The binder covered a mainly helical surface of a DUF4160 domain-containing protein from Hyphomicrobiales, together with neighbouring loops and the charged tail that ends the chain. The binder was a nanobody (VHH). All structures and changes in binding described here were computed, and none was measured.

Target sequence: MQSLHRLGSHMPTVQSFAACKLVIYADDHLPPHFHLKSHGWSCVVDIRSLQITRGSSPVGGTKEALEWAGKNKALLMQKWGEYNERD

Starting nanobody: EVQLVESGGGVVQPGGSLRLSCAASGFTFRLRSMYWYRQAAGIERELIATIDTDGDGYYVDSVKGRFTISRDNSENTMYLQMNSLRAEDTGLYYCARYVNGPRRKAYWGQGTLVTVSS

In silico complex, binder last:
């Protein structure tokens, strides 16, 4: 089995919001998703559906980020492909 | 060798239509998301559309409803149908593919020029 390299713990922030940061990790698994992260919570969001698939947030904590994500799916899919599609 | 070759650019009047093509070779096209970017004079290239491996398209607000991205995996070709063209759509249009890896970032085509003028 070939060794799999993750590019460290670098978490390129795609966008920052008042309550959280939107992060897309490199070398992650399908389906295309991003994380919303704050100092007391995090969750995983499917890019295509914008549904939270894992984790939790306080009431209202994801609102600004999810509204932004709905308007920026093309960018999010591009960043996902850039960080996660391999030869 | 990875190659991307854009074509289909030209001069059209406002309200007109053009169809751009991106012929791809040197990689397994059907397994890769593909992207259209454009560059107006004096501005950095901007992403305008993404197509994923399932063929679903995603667009920036400035082109939604007017542009349609598509792909034909049997011909290794991506398309951009541009309708209701406006002067602000003038620019060089590039197709792109990104490579995840330590030494490679992106492959670009040469660009195809779209000029929207009366």
């Amino acid at each position: 089995m070939q060794s799999l390299h993750r590019l460290g713990s670098h978490m390129p922030t795609v966008q920052s919001f008042a309550a959280c940061k939107l992060v897309i990790y490199a070398d992650d698994h399908l389906p295309p998703h991003f994380h919303l992260k704050s100092h007391g919570w995090s969750c995983v969001v499917d890019i295509r559906s914008l549904q939270i698939t894992r984790g939790s947030s306080p009431v209202g904590g994801t609102k600004e980020a999810l509204e932004w994500a709905g308007k920026n799916k093309a960018l999010l899919m591009q960043k996902w492909g850039e960080y996660n599609e391999r030869d | 060798e990875v190659q991307l070759v854009e074509s289909g650019g030209g001069v059209v009047q406002p309200g007109g239509s053009l169809r751009l093509s991106c012929a791809a070779s040197g990689f397994t096209f059907r397994l890769r998301s593909m992207y259209w970017y454009r560059q107006a004079a004096g501005i950095e290239r901007e992403l305008i559309a993404t197509i994923d491996t399932d063929g679903d398209g995603y667009y920036v607000d400035s082109v939604k409803g007017r542009f349609t991205i598509s792909r034909d995996n049997s011909e290794n070709t991506m398309y951009l149908q541009m309708n209701s063209l406006r002067a602000e759509d003038t620019g060089l249009y590039y197709c792109a593919r990104y490579v995840n890896g330590p030494r490679r970032k992106a492959y670009w085509g040469q660009g195809t020029l779209v000029t929207v003028s009366s």

Residues are numbered sequentially along each chain, not by an antibody scheme. Each variant was made by editing the baseline, the best nanobody up to that point.

## Variant 1: R32->Y

R32->Y, in CDR1, gave a much lower predicted affinity than the starting baseline. The arginine had hydrogen-bonded to the backbone of target R86 and rested against target D87. Tyrosine could not be placed reliably, but the loss of a positive charge beside this mostly acidic tail was a plausible cause.

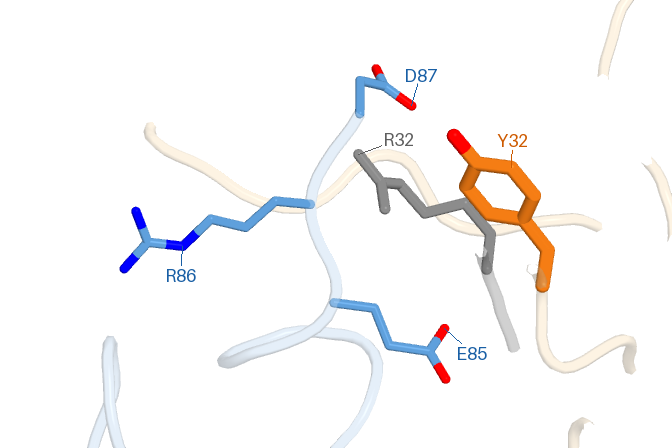
R32->Y beside target E85, R86 and D87, with the old side chain gray, the new one orange and target residues blue. Throughout, dashed lines are the polar contacts of just the one model drawn; the discussion ignores those that don't recur across predictions.

## Variant 2: Y58->A

With Y58->A in CDR2, predicted affinity was far lower. The ring had lain against target K73, A74 and M77 on the helical face. No dependable binding geometry emerged, and alanine was probably too small to cover that patch.

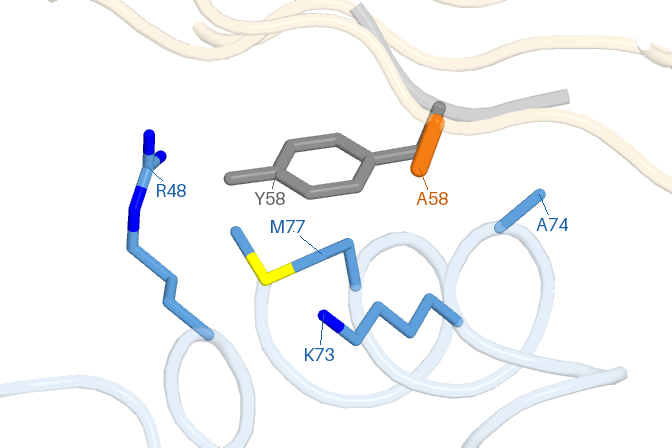
Y58->A with target R48, K73, A74 and M77.

## Variant 3: N100->V

The CDR3 edit N100->V lowered predicted affinity. Asparagine had touched target Y83 and hydrogen-bonded to its backbone and to target D27, while its own main chain paired with that of target E85. Valine's position was uncertain, but its side chain cannot form hydrogen bonds, which may explain the loss.

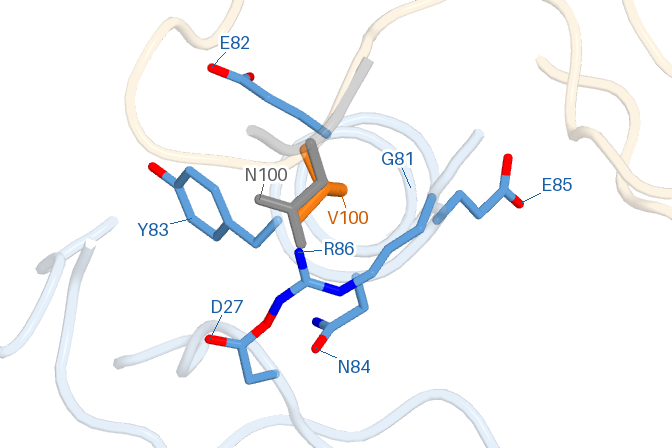
N100->V with target D27 and the stretch from G81 to R86.

## Variant 4: S33->E + V99->K

Combining S33->E in CDR1 with V99->K in CDR3 made predicted affinity much lower. Binder S33 had hydrogen-bonded to target E85 through both side chain and backbone, and binder V99 had touched target D87. Repulsion between the new glutamate and target E85 was possible, but the complex was poorly defined and neither edit was tested alone.

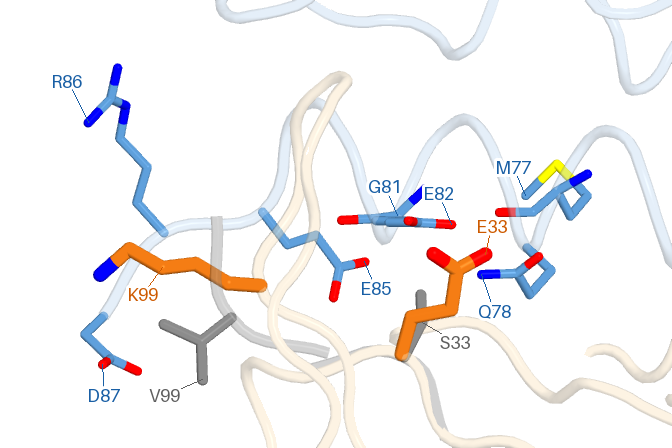
S33->E + V99->K laid onto the baseline pose, near target residues including M77, E85 and D87.

## Variant 5: S33->A

S33->A also left predicted affinity far lower. Alanine removed the hydroxyl that had bonded to target E85 and presumably offered nothing in exchange, although its contacts could not be established.

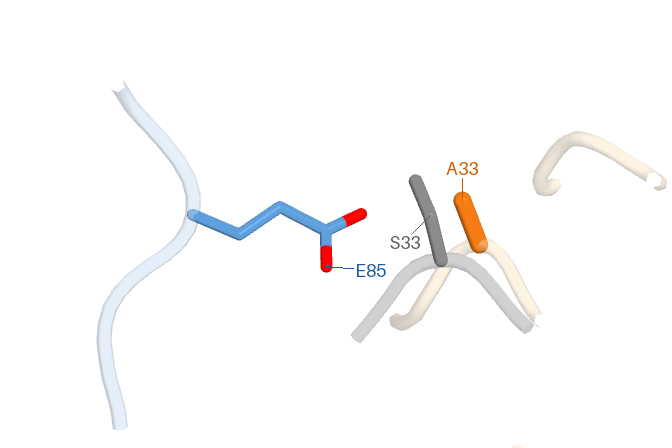
S33->A beside target E85.

## Variant 6: S33->N

For S33->N, predicted affinity was again much lower, and the binding mode was unresolved. Asparagine can form hydrogen bonds, but its longer amide may not have reproduced serine's fit to target E85. Polarity alone appeared insufficient.

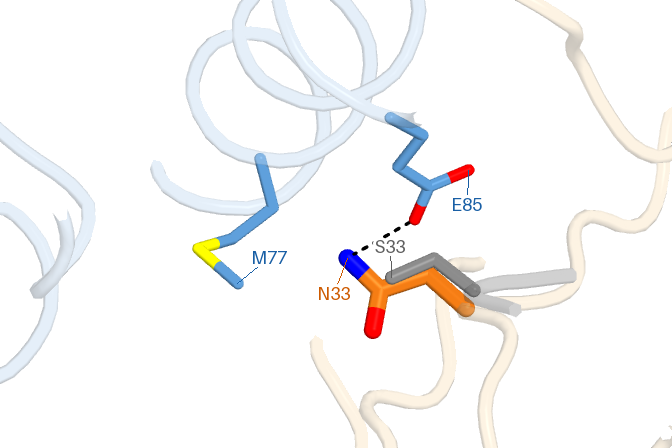
S33->N with target M77 and E85.

## Variant 7: R32->E

The charge reversal R32->E sharply lowered predicted affinity. No trustworthy arrangement replaced the arginine's contacts with target R86 and D87. A carboxylate here would be expected to repel target E85 and D87.

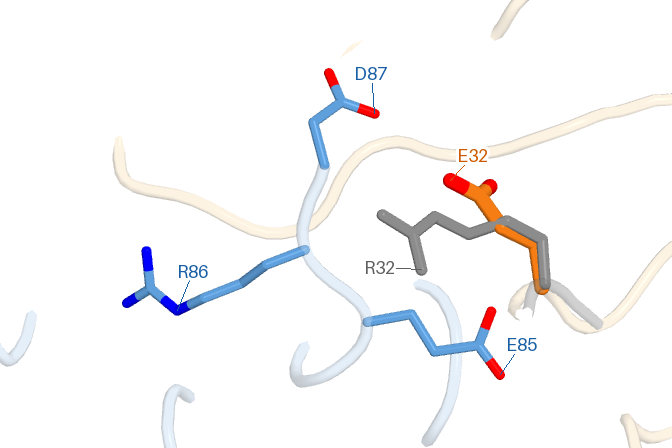
R32->E laid onto the baseline pose, with target E85, R86 and D87.

## Variant 8: Y58->D

Y58->D resulted in far lower predicted affinity. Although aspartate might in principle pair with target K73, the variant had no well-defined placement. A short, charged side chain probably made a poor substitute for a ring over nonpolar target A74 and M77.

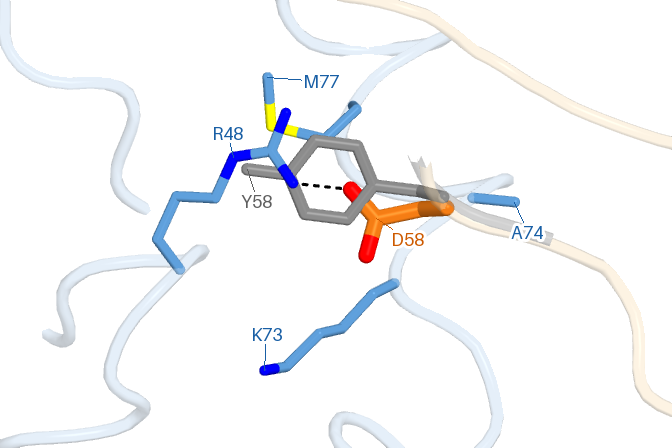
Y58->D with target R48, K73, A74 and M77.

## Variant 9: R32->W

After R32->W, predicted affinity was much lower and the new contacts were uncertain. Tryptophan offered bulk and a hydrogen-bond donor, yet apparently neither replaced a flexible cation beside target R86 and D87.

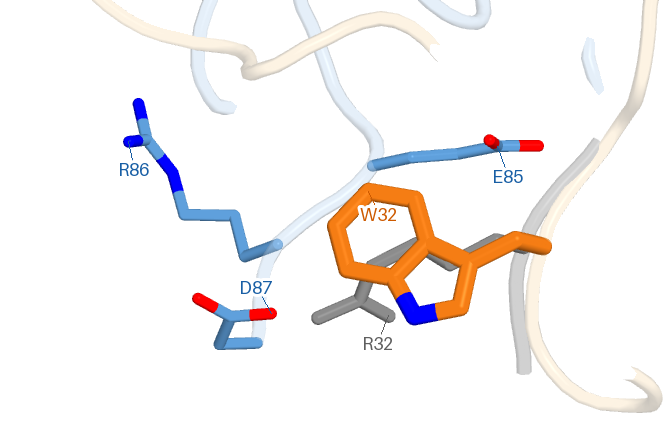
R32->W with target E85, R86 and D87.

## Variant 10: T50->N

In CDR2, T50->N lowered predicted affinity greatly. Threonine had hydrogen-bonded to the backbone of target A74 while nestling against target M77. Asparagine was not reliably positioned, and its longer, more polar side chain may have fitted badly so near the helix.

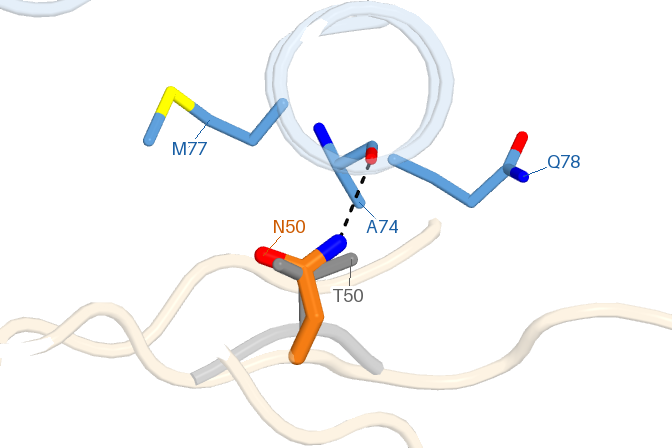
T50->N with target A74, M77 and Q78.

## Variant 11: N100->D

The N100->D variant had lower predicted affinity than the baseline. Aspartate kept asparagine's shape but lacked the amide donor suited to target D27 and the backbone of target Y83. Its charge may also have been unwelcome among nearby acids, though the structure was too uncertain to tell.

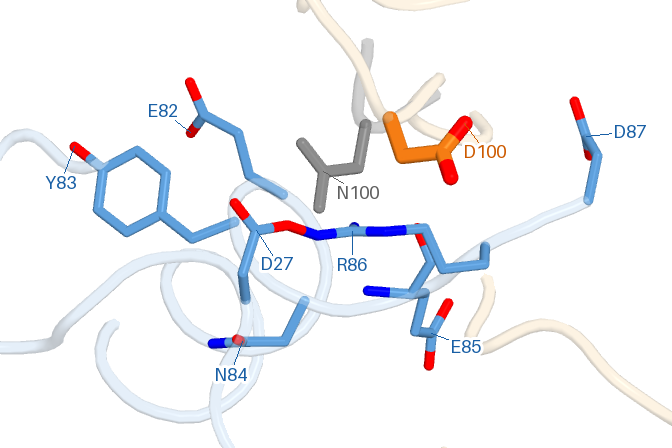
N100->D with target D27 and the stretch from E82 to D87.

## Variant 12: S33->A + T50->S

Together, S33->A + T50->S gave far lower predicted affinity. The pair removed the hydroxyl bonded to target E85 and a methyl group from the residue touching target M77, and no clear binding mode remained. Because S33->A had been very costly alone, the effect of T50->S could not be judged.

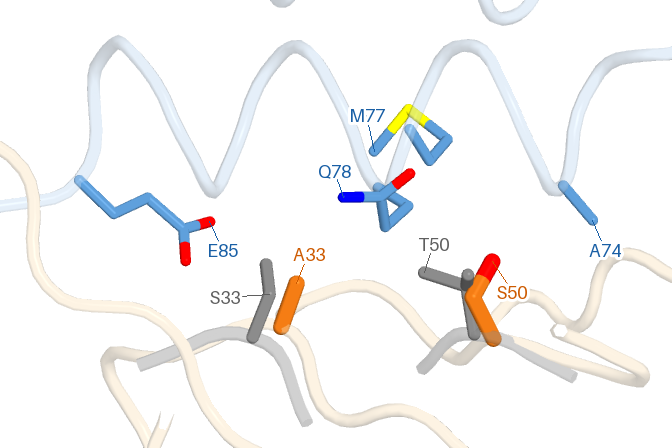
S33->A + T50->S with target A74, M77, Q78 and E85.

## Variant 13: Y58->L + Y98->P

With Y58->L + Y98->P, predicted affinity was much lower. Binder Y58 had covered target K73, A74 and M77, and binder Y98, in CDR3, had lain against target Q78 and E82. The new geometry was unsettled. Losing either ring, or constraining the loop with proline, could have been responsible.

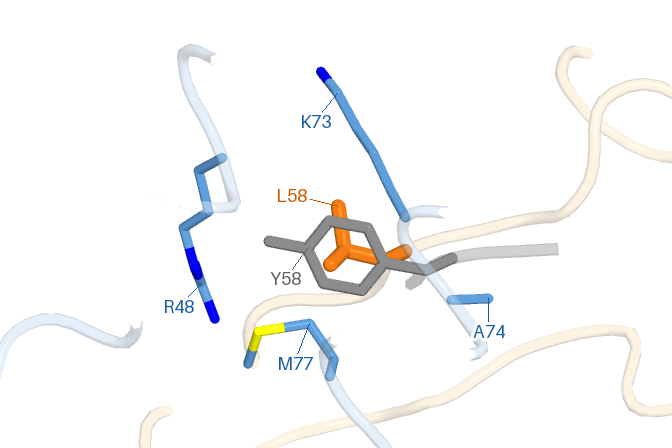
Y58->L with target R48, K73, A74 and M77.

## Variant 14: V99->Y

V99->Y, in CDR3, gave higher predicted affinity and was carried forward. Valine had touched target D87, whereas tyrosine made no persistent target contact. Elsewhere, binder R32 gained a salt bridge, packing and a hydrogen bond to the backbone at target E85. Binder N100 lost its bond to target D27 and its main-chain pairing with target E85. Tyrosine's own contacts did not explain the gain, which may have arisen indirectly from a shift in the loops.

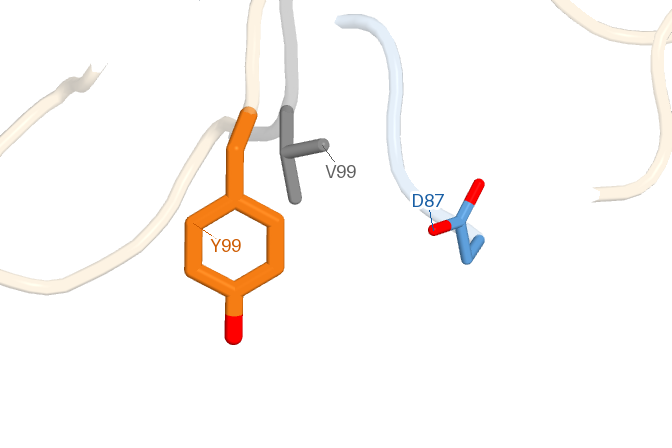
V99->Y beside target D87.

## Variant 15: R104->I

Adding R104->I in CDR3 made predicted affinity higher again, and this variant became the baseline. Arginine had rested on target Y83, while isoleucine met both E82 and Y83. Binder Y99 now touched target D87, and binder N100 gained hydrogen bonds to the backbone of target E82 and, from its own backbone, to target D87. Binder R32 lost its salt bridge and hydrogen bond with target E85. A compact hydrophobic side chain may have seated CDR3 better against the end of the helix.

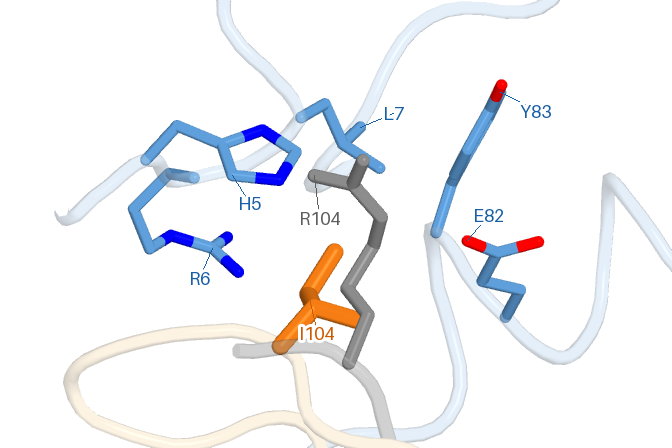
R104->I with target H5, R6, L7, E82 and Y83.

## Variant 16: S33->Y + D56->T

For S33->Y in CDR1 with D56->T in CDR2, predicted affinity was higher, and both edits were kept. Binder Y33 gave up serine's side-chain bond to target E85 but retained the backbone one, and it spread across target M77, W80, G81 and E85. Binder position 56 had no lasting target contact before or after.

Binder R32 regained its salt bridge with target E85, and binder Y99 and N100 gained packing against target R86 and Y83, respectively. Target R48 lost a salt bridge with binder D54 and a hydrogen bond with binder Y58, while binder N100 lost its bond to the backbone of target E82. The ring's broad contact plausibly repaid the lost serine bond in a way the earlier replacements could not. However, the baseline had since changed and neither edit was isolated.

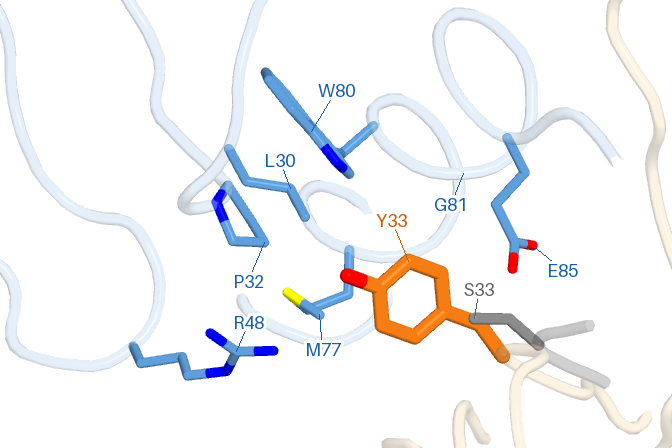
S33->Y among target residues including M77, W80, G81 and E85.

## Variant 17: R32->L

R32->L left predicted affinity far lower, so the baseline was retained. Here the arginine had formed salt bridges with target E85 and D87 and a hydrogen bond to the backbone of target R86. Leucine's side chain could supply none of these, the likely reason for the drop, although no reliable complex was obtained.

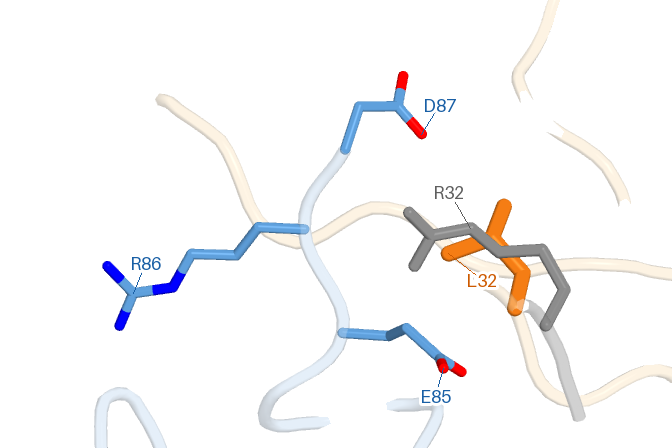
R32->L with target E85, R86 and D87.

## The final design and what the predictions favored

The best design was variant 16, carrying S33->Y + D56->T + V99->Y + R104->I. Its predicted affinity was far higher than that of the start, and its interface was modelled with confidence.

Final nanobody: EVQLVESGGGVVQPGGSLRLSCAASGFTFRLRYMYWYRQAAGIERELIATIDTDGTGYYVDSVKGRFTISRDNSENTMYLQMNSLRAEDTGLYYCARYYNGPRIKAYWGQGTLVTVSS

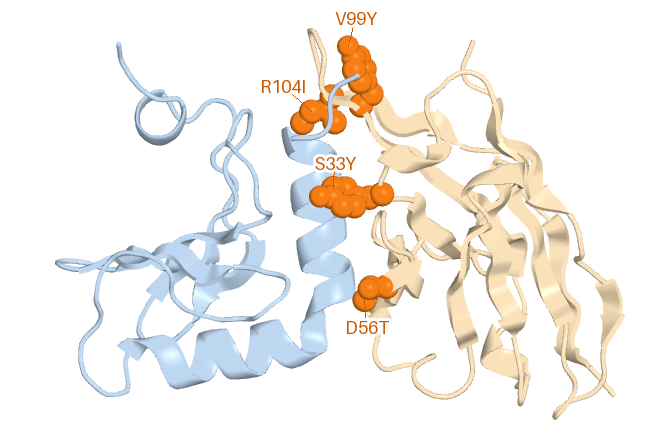
The whole final complex, with the target pale blue, the binder pale orange and side chains that differ from the start as orange spheres.

On the helical face, the predictions favored aromatic and hydrophobic cover. Binder Y58 and Y33 both met target M77, binder Y35, Y98 and framework L47 gathered around target Q78, and binder I104 lay against target E82 and Y83. Small polar side chains complemented this packing, with binder T50 and N100 bonding to the backbone of target A74 and Y83, respectively.

At the loops and tail, the predictions favored complementary charge. Binder R32 paired with target E85 and D87, binder R97 with target D87, and binder D52 with target R48, while binder Y99 lay along target R86 and D87. The roles of binder Y35, L47, D52 and R97 rested on modelled contacts alone, since they were never edited.

The predictions disfavored neutral or acidic replacements for binder R32, small or acidic residues at 58, asparagine at 50, and loss of the amide at 100. At binder position 33, they argued against giving up serine's hydrogen bond without broad packing in return.